Side-chain swaps in a nanobody against a BolA family regulator

The target is a BolA family transcriptional regulator from Enterobacterales.

Target sequence: MKNSEIQKLLMTSLPLDKVYVDSDDNHHFKIVAIGEIFNKLNYVQKQQLIYQPLAKYISDQTIHAVSIKTYTPKEWSYNKKLM

Starting nanobody, numbered sequentially along the chain like the target: QVQLVESGGGSVQAGGSLRLSCAASGNTSNIFLLGWFRQAPGKEREGVAALIGRIGYPYYADSVKGRFTVSLDNAKNTVYLQMNSLKPEDTALYYCAATQYPGLESPLSELSYDYWGQGTQVTVSA

Predicted starting complex, target first:
């Protein structure tokens, strides 16, 4: 599965500001999701929200593993200063 | 594996209000989107409102924004459509729909939904 396909799926499925997807092998993906919706969620809820649109592709082995990081736009702005 | 049953339809004069209910049963814990659709005679079925089940985030068609409100009672597995300021053009058969796995289509596209109710009639007279 391509990075752009995962990005499009997540951006279409959820009210996110931005999604970054990185993978060297099209099977193991690093996902950064940015959105105001994360303000009201705990860690597990954030993971589940991003995981749910991907679940069938993980179940059928199209995606082998995902690493999910979530930020509000404010958190992301701060994180960008440290990069 | 998900069953949906709509209720609350009826007849009302223009300017009136109705609340539709949709009770979900079966394997409801994995529902991602819940939606309301309508089909007027001689027209295609169109999306009216939807929400993301986990967070209650709503989507509305432009034609109903400010008049309709979608909501979810997780304890009862029931989604509601509160319809205010009703107009004769809101007359339609209203359907509840659900999906567990979103695709690349809009939350207001019928192509996003796998499970459908039988519909409840709403009639708005002038």
């Amino acid at each position: 599965m391509k990075n752009s396909e995962i990005q499009k799926l997540l951006m279409t499925s959820l009210p996110l500001d931005k999604v970054y997807v990185d993978s060297d092998d099209n099977h193991h993906f690093k996902i950064v999701a940015i959105g105001e919706i994360f303000n009201k969620l705990n860690y597990v809820q954030k993971q589940q929200l991003i995981y749910q649109p991907l679940a069938k592709y993980i179940s059928d082995q199209t995606i082998h593993a995902v690493s999910i990081k979530t930020y509000t736009p404010k958190e992301w702005s701060y994180n960008k200063k440290l990069m | 594996q998900v069953q949906l049953v709509e209720s609350g339809g009826g007849s009302v004069q223009a300017g009136g209000s109705l609340r539709l209910s949709c009770a979900a049963s079966g394997n409801t814990s994995n529902i991602f989107l819940l939606g309301w659709f309508r089909q007027a005679p001689g027209k295609e079925r169109e999306g009216v409102a939807a929400l993301i089940g986990r967070i209650g985030y709503p989507y509305y068609a432009d034609s109903v924004k400010g008049r309709f409100t979608v909501s979810l009672d997780n304890a009862k597995n029931t989604v509601y459509l509160q319809m205010n300021s009703l107009k004769p053009e809101d007359t339609a058969l209203y359907y509840c729909a659900a999906t567990q796995y979103p695709g690349l289509e809009s939350p207001l596209s019928e192509l996003s939904y796998d499970y459908w109710g039988q519909g409840t009639q709403v009639t708005v007279s002038a």

All structures here are computed rather than measured, so read every effect on binding as a prediction.

Step 1 swaps the nanobody's Ile52 to Leu, Gly53 to Ala and Ser112 to Ala. Put simply, it is predicted to stick about as tightly as before. Leu52, in CDR2, covers the target's Leu14 and Pro15 just as its isomer did, and positions 53 and 112 make no lasting contact. Elsewhere, the binder's Asn30 loses a backbone hydrogen bond to target Gln52, and its Arg54 leaves target Leu49, at no evident net cost. The starting design remains the current lead.

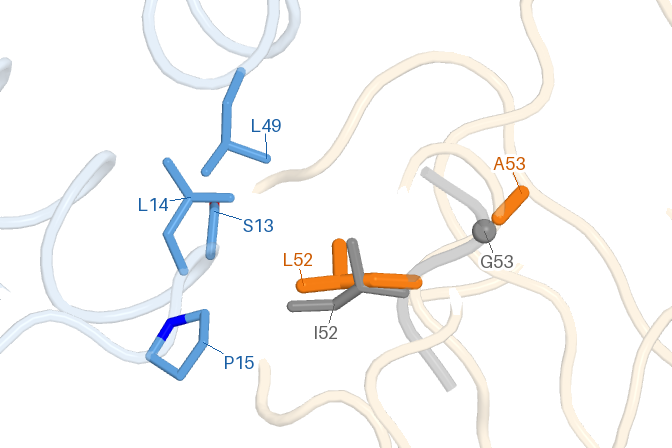
Ile52 to Leu and Gly53 to Ala near target Ser13, Leu14, Pro15 and Leu49, with old side chains in gray, new ones in orange and target residues in blue. Throughout, dashed lines are the polar contacts of just the one model drawn; the text goes by what most predictions agree on, which may be fewer bonds.

Step 2 changes Gly103 to Asn in CDR3. Engineered into the current lead, this swap roughly preserves predicted binding. Both residues only graze the target's Leu9, Thr12 and Ser13, so the added amide seems to fit without finding a partner. Gly103 stays.

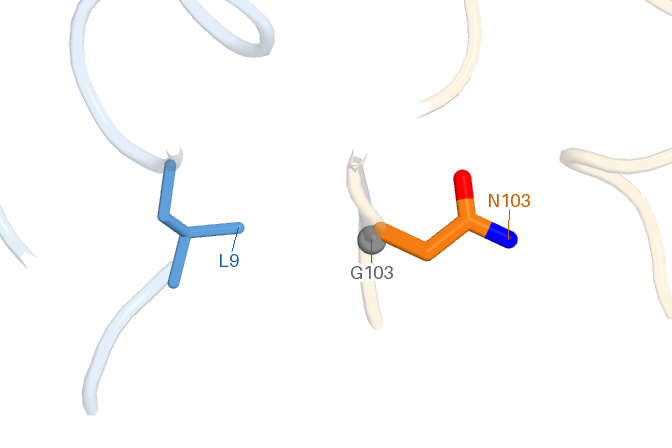
Gly103 to Asn beside target Leu9.

Step 3 combines Ile31 to Gln, Tyr101 to Phe and Gly103 to Gln. I'd call this set a loser for predicted binding. In the lead, Ile31 of CDR1 brushes target Gln52, Tyr101 rests against target Lys56, and Gly103 skims the target helix bearing Leu9. The variant cannot be placed reliably on the target, so no single swap can be blamed. All are dropped.

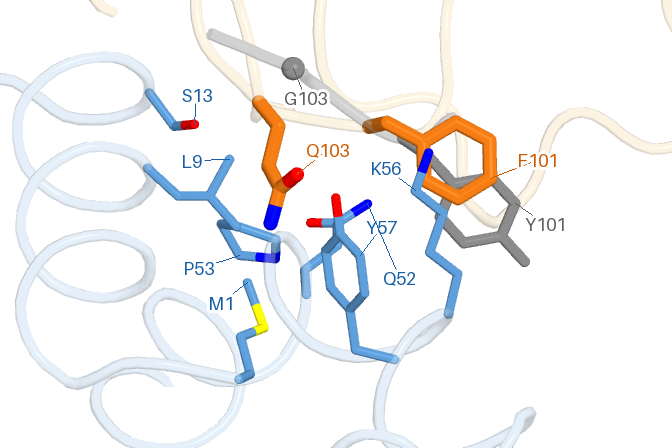
Gly103 to Gln and Tyr101 to Phe, laid onto the earlier design's pose near target Leu9, Ser13, Pro53 and Lys56.

Step 4 pairs Glu105 to Ser with Ser106 to Gly in CDR3. Relative to the current lead, predicted binding improves. Position 105 grazes target Thr12 before and after, and Gly106 now comes within reach of it too. Such faint contacts do not explain the gain, though shedding a charge or freeing the backbone might help the loop settle. Both swaps enter the lead.

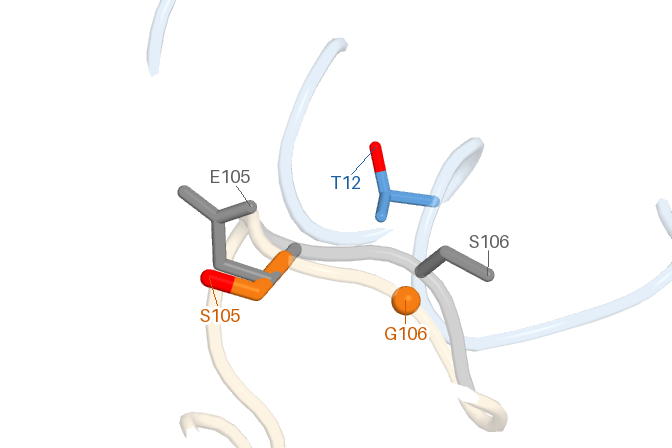
Glu105 to Ser and Ser106 to Gly near target Thr12.

Step 5 turns Tyr59 to Val in CDR2. Put simply, the binder is expected to stick far less tightly. Tyr59 makes only glancing contact with the target's Ser13, Leu14 and Pro15, yet with valine no dependable pose emerges. The ring may support neighboring binder loops in a way a short, branched side chain cannot. Tyr59 is kept.

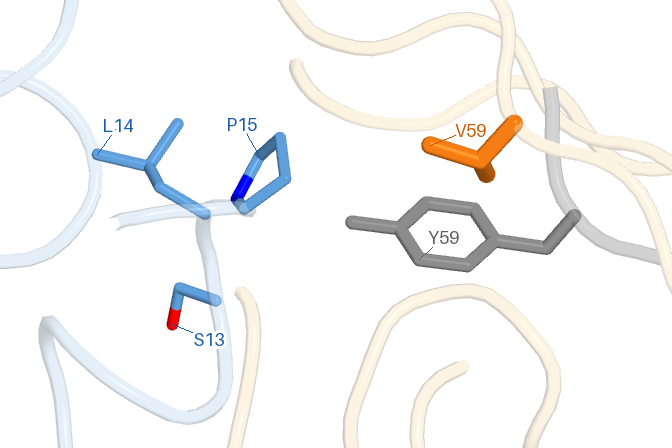
Tyr59 to Val near target Ser13, Leu14 and Pro15.

Step 6 takes Arg54 to Leu, also in CDR2. Built into the current lead, this swap tightens predicted binding. Arginine hydrogen-bonds to the target's Gln48 and Gln52 while lying against Gln48 and Leu49. Leucine gives up the hydrogen bonds and keeps the packing. Exposed hydrogen bonds often earn little because water competes for them, and leucine probably covers this helix without the cost of pinning down a long, charged side chain. Leu54 is carried forward.

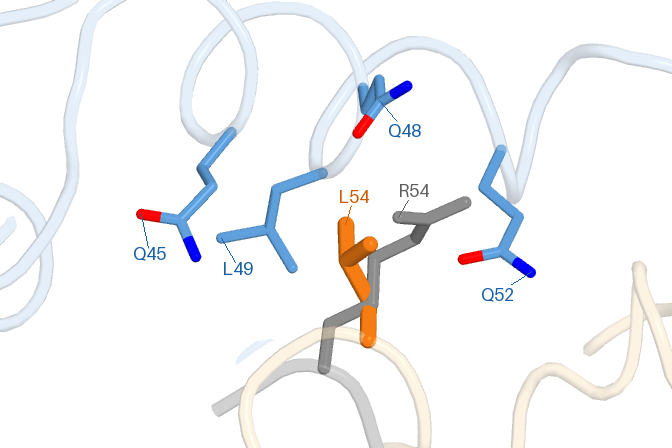
Arg54 to Leu beside target Gln45, Gln48, Leu49 and Gln52.

Step 7 changes Leu33 to Arg in CDR1. I'd call this a heavy loser for predicted binding. Leu33 has no persistent contact with the target, and the arginine variant finds no convincing position on it. The cause may lie within the nanobody, where a charge replacing a hydrophobic residue could unsettle the loop next to Phe32. Leu33 stays.

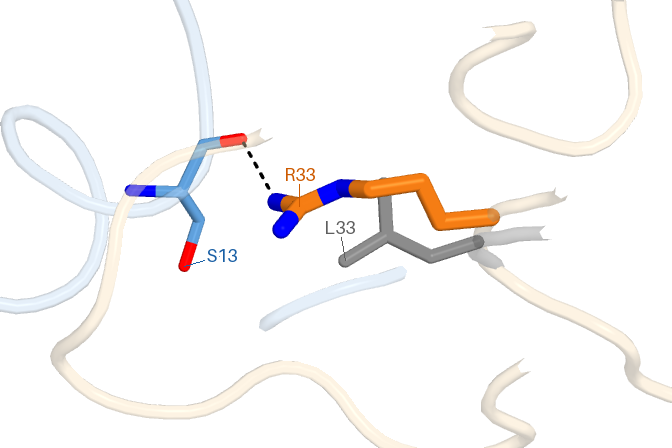
Leu33 to Arg, with target Ser13.

Step 8 joins Ile31 to Phe with Pro102 to Thr. Compared with the current lead, predicted binding deteriorates sharply. In this lead, Ile31 makes a backbone hydrogen bond to target Gln52, which Phe31 merely brushes. Pro102 in CDR3 spans the target's Ser13 and Pro53, while Thr102 holds only Pro53. Each swap gives something up, and either could account for the drop. Neither is kept.

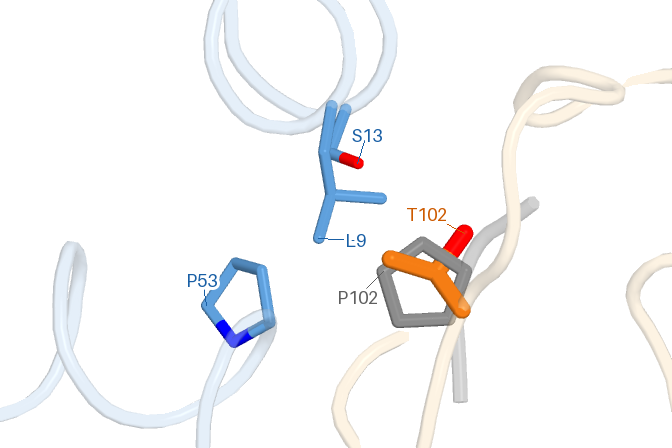
Pro102 to Thr near target Leu9, Ser13 and Pro53.

Step 9 brings together Ile31 to Gln, Phe32 to Leu and Leu54 to Ile. In short, the binder is predicted to hold on much more weakly, and its pose becomes uncertain. The lead's Phe32 reaches across the target's Ser13, Leu14, Gln52 and Pro53, a span that the smaller leucine may not fill. But the Ile31 backbone bond to target Gln52 and the fit of Leu54 against target Gln48 and Leu49 are also at stake. The lead stands.

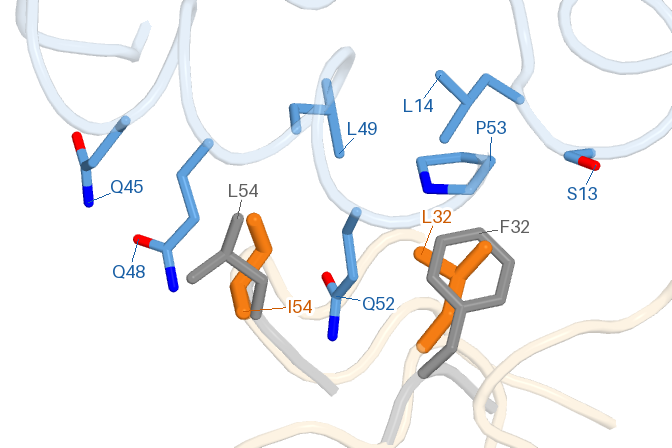
Phe32 to Leu and Leu54 to Ile among target Ser13, Leu14, Gln48, Leu49, Gln52 and Pro53.

Step 10 makes the CDR2 swaps Ile52 to Leu, Ile55 to Phe and Tyr59 to Phe. Introduced into the current lead, they greatly loosen predicted binding. Position 52 shifts from target Pro15 to Leu14, and Phe59 settles against Pro15. Ile55 sits in a hydrophobic patch formed by the target's Ile37, Leu41 and Leu49. Phe55 trades Ile37 for Gln45, and the binder's neighboring Leu54 loses target Leu49. The ring may be too bulky for the patch, although it is not tested alone. The set is discarded.

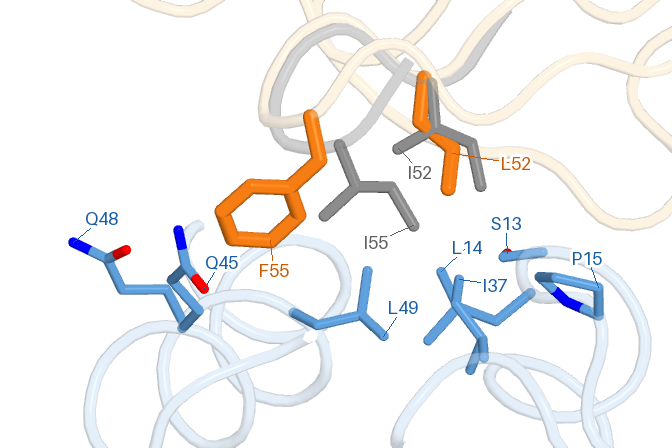
Ile55 to Phe and Ile52 to Leu near target Leu14, Pro15, Ile37, Gln45 and Leu49.

Step 11 swaps the binder's Tyr57 to Asn in CDR2. I'd count this a major loss for predicted binding. Tyrosine lies across the target's Pro15 and Ile37, whereas asparagine reaches only Pro15. The binder's Ile52 picks up target Leu14 and its Ile55 picks up Pro15, but these do not compensate. A broad ring apparently suits this nonpolar surface better than a short amide. Tyr57 stays.

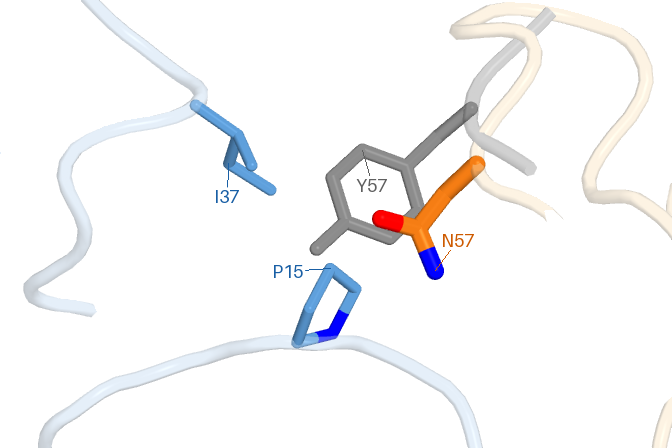
Binder Tyr57 to Asn beside target Pro15 and Ile37.

Step 12 couples Phe32 to Asn with Gly106 to Leu. Against the current lead, predicted binding falls steeply, with no trustworthy pose. Asparagine removes the ring that bridges the target's Leu14 and Pro53, while leucine adds bulk where glycine just reaches target Thr12. The missing ring is a plausible cause, but a strained CDR3 could contribute. Both swaps are dropped.

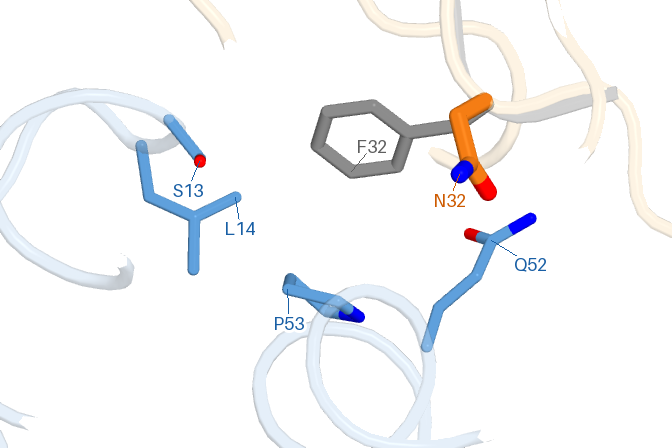
Phe32 to Asn, laid onto the earlier design's pose among target Ser13, Leu14, Gln52 and Pro53.

Step 13 tries Phe32 to Tyr with Leu104 to Arg. Put simply, the binder is expected to grip far less well. Tyr32 gains a hydrogen bond to the backbone of target Ser13 and still meets Ser13, Gln52 and Pro53, but loses Leu14. Leu104 in CDR3 lies against the target's Lys8 and Leu9, while Arg104 leaves both and only skims Thr12. The hydroxyl may displace the ring, and Lys8 may repel the arginine. The lead is unchanged.

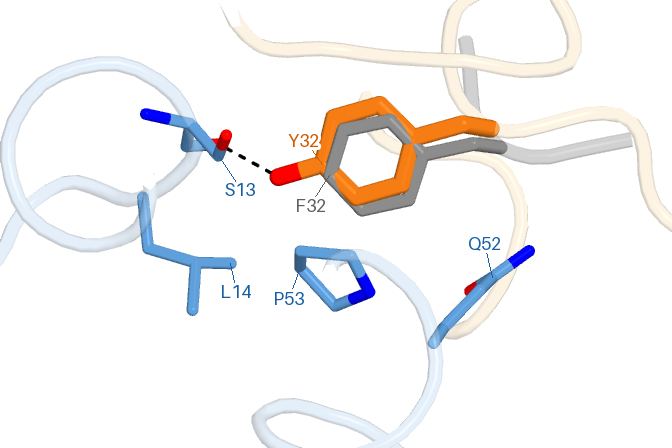
Phe32 to Tyr among target Ser13, Leu14, Gln52 and Pro53.

Step 14 pairs Leu54 to Gly with Leu104 to Trp. Placed in the current lead, these swaps severely weaken predicted binding and leave the pose unresolved. Glycine removes the side chain covering target Gln48 and Leu49, and tryptophan may crowd the helix at target Lys8 and Leu9. Their effects cannot be separated, and both leucines stay.

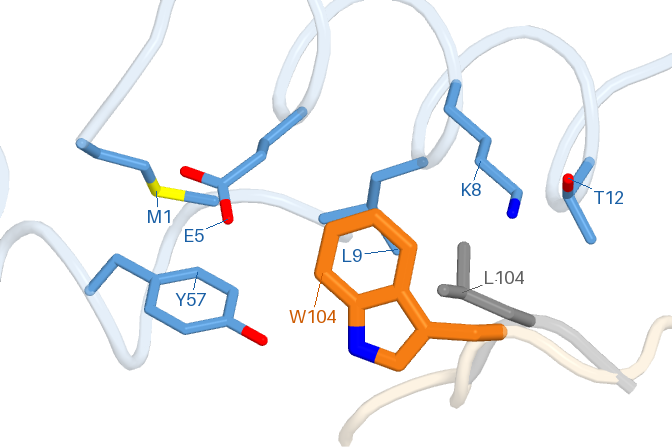
Leu104 to Trp near target Glu5, Lys8, Leu9 and Thr12.

Step 15 combines Gly103 to Asn, Leu104 to Gly and Glu110 to Pro in CDR3. I'd call the set about neutral for predicted binding. Asn103 grazes only target Leu9, and position 110 stays clear of the target. Gly104 gives up leucine's packing against target Lys8 and Leu9, keeping faint contact with Leu9 and Thr12. That packing therefore looks dispensable, unless the other swaps offset its loss. The set is not adopted.

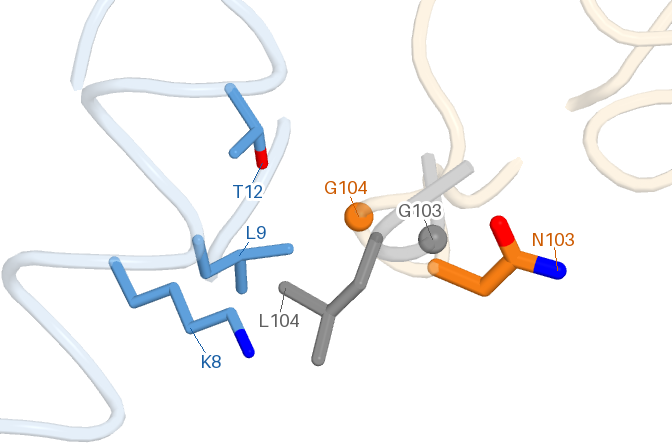
Leu104 to Gly and Gly103 to Asn near target Lys8, Leu9 and Thr12.

Step 16 changes Tyr101 to His, Pro102 to Gly and Gly103 to Ala. Relative to the current lead, predicted binding strengthens. His101 leaves target Lys56 and lightly meets Pro53. Where Pro102 leaned on the target's Ser13 and Pro53, Gly102 forms a backbone-to-backbone hydrogen bond with Pro53, something proline, lacking an amide hydrogen, cannot donate. The backbone of Ala103 now bonds to target Thr12 and Ser13, and that of Leu104 to Thr12. The loop appears to reseat as a unit, so the credit is shared, and all three swaps join the lead.

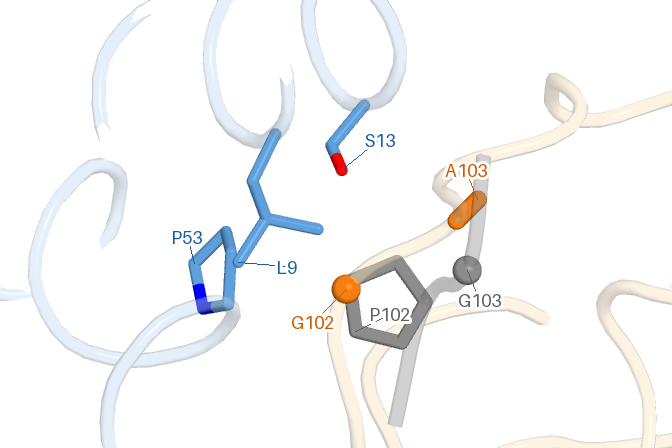
Pro102 to Gly and Gly103 to Ala near target Leu9, Ser13 and Pro53.

Step 17 applies Ile52 to Leu and His101 to Phe. Put simply, the binder is predicted to stick far less tightly. Ile52 brushes the target's Leu14, Pro15, Ile37 and Leu49, whereas Leu52 presses on Leu14 alone. Phe101 moves onto target Lys56, and Gly102 loses its backbone bond with target Pro53. Since Leu52 was tolerated in step 1, the phenylalanine may be pulling CDR3 out of place, though the surrounding sequence has changed since then. Neither swap is kept.

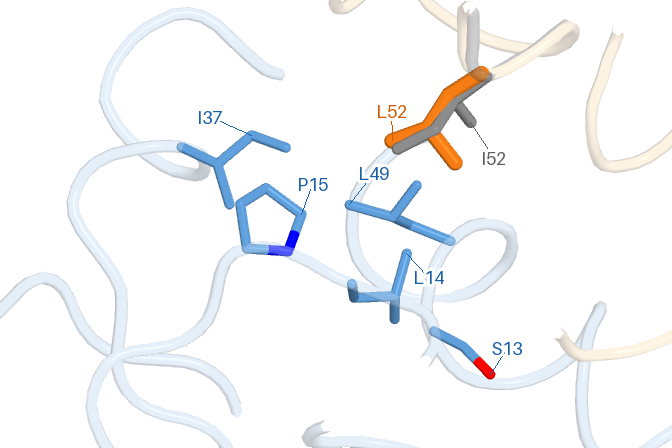
Ile52 to Leu near target Leu14, Pro15, Ile37 and Leu49.

The best design overall is the lead from step 16, carrying Arg54 to Leu, Tyr101 to His, Pro102 to Gly, Gly103 to Ala, Glu105 to Ser and Ser106 to Gly. It is predicted to bind far better than the start, through a confidently modeled interface.

Final sequence: QVQLVESGGGSVQAGGSLRLSCAASGNTSNIFLLGWFRQAPGKEREGVAALIGLIGYPYYADSVKGRFTVSLDNAKNTVYLQMNSLKPEDTALYYCAATQHGALSGPLSELSYDYWGQGTQVTVSA

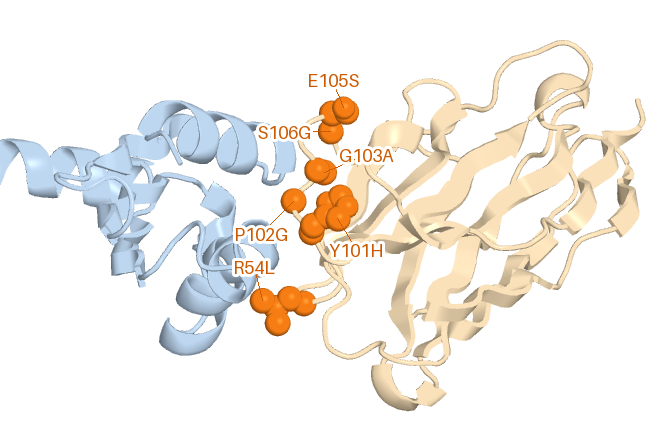
The whole final complex, with the target pale blue, the binder pale orange and the side chains that differ from the start as orange spheres.

For this target, the predictions favor well-fitted hydrophobic side chains in CDR1 and CDR2. The binder's Phe32 bridges target Ser13, Leu14, Gln52 and Pro53, and every replacement fares poorly, though always alongside other swaps. Leu54 suits target Gln48 and Leu49 better than arginine does. Ile55 fits the target's Ile37, Leu41 and Leu49 patch, and the binder's Tyr57 spreads its ring over target Pro15 and Ile37. In CDR3 the predictions favor His101 followed by small residues, with the backbone of Gly102, Ala103 and Leu104 bonding to target Pro53, Ser13 and Thr12, and with small, uncharged residues at 105 and 106.

The clearest things to avoid in the binder are a short amide at 57, arginine at 33 and valine at 59, even though the last two positions have little direct contact with the target. Phenylalanine at 55 or 101 and arginine or tryptophan at 104 are also suspect, on the weaker evidence of combined swaps.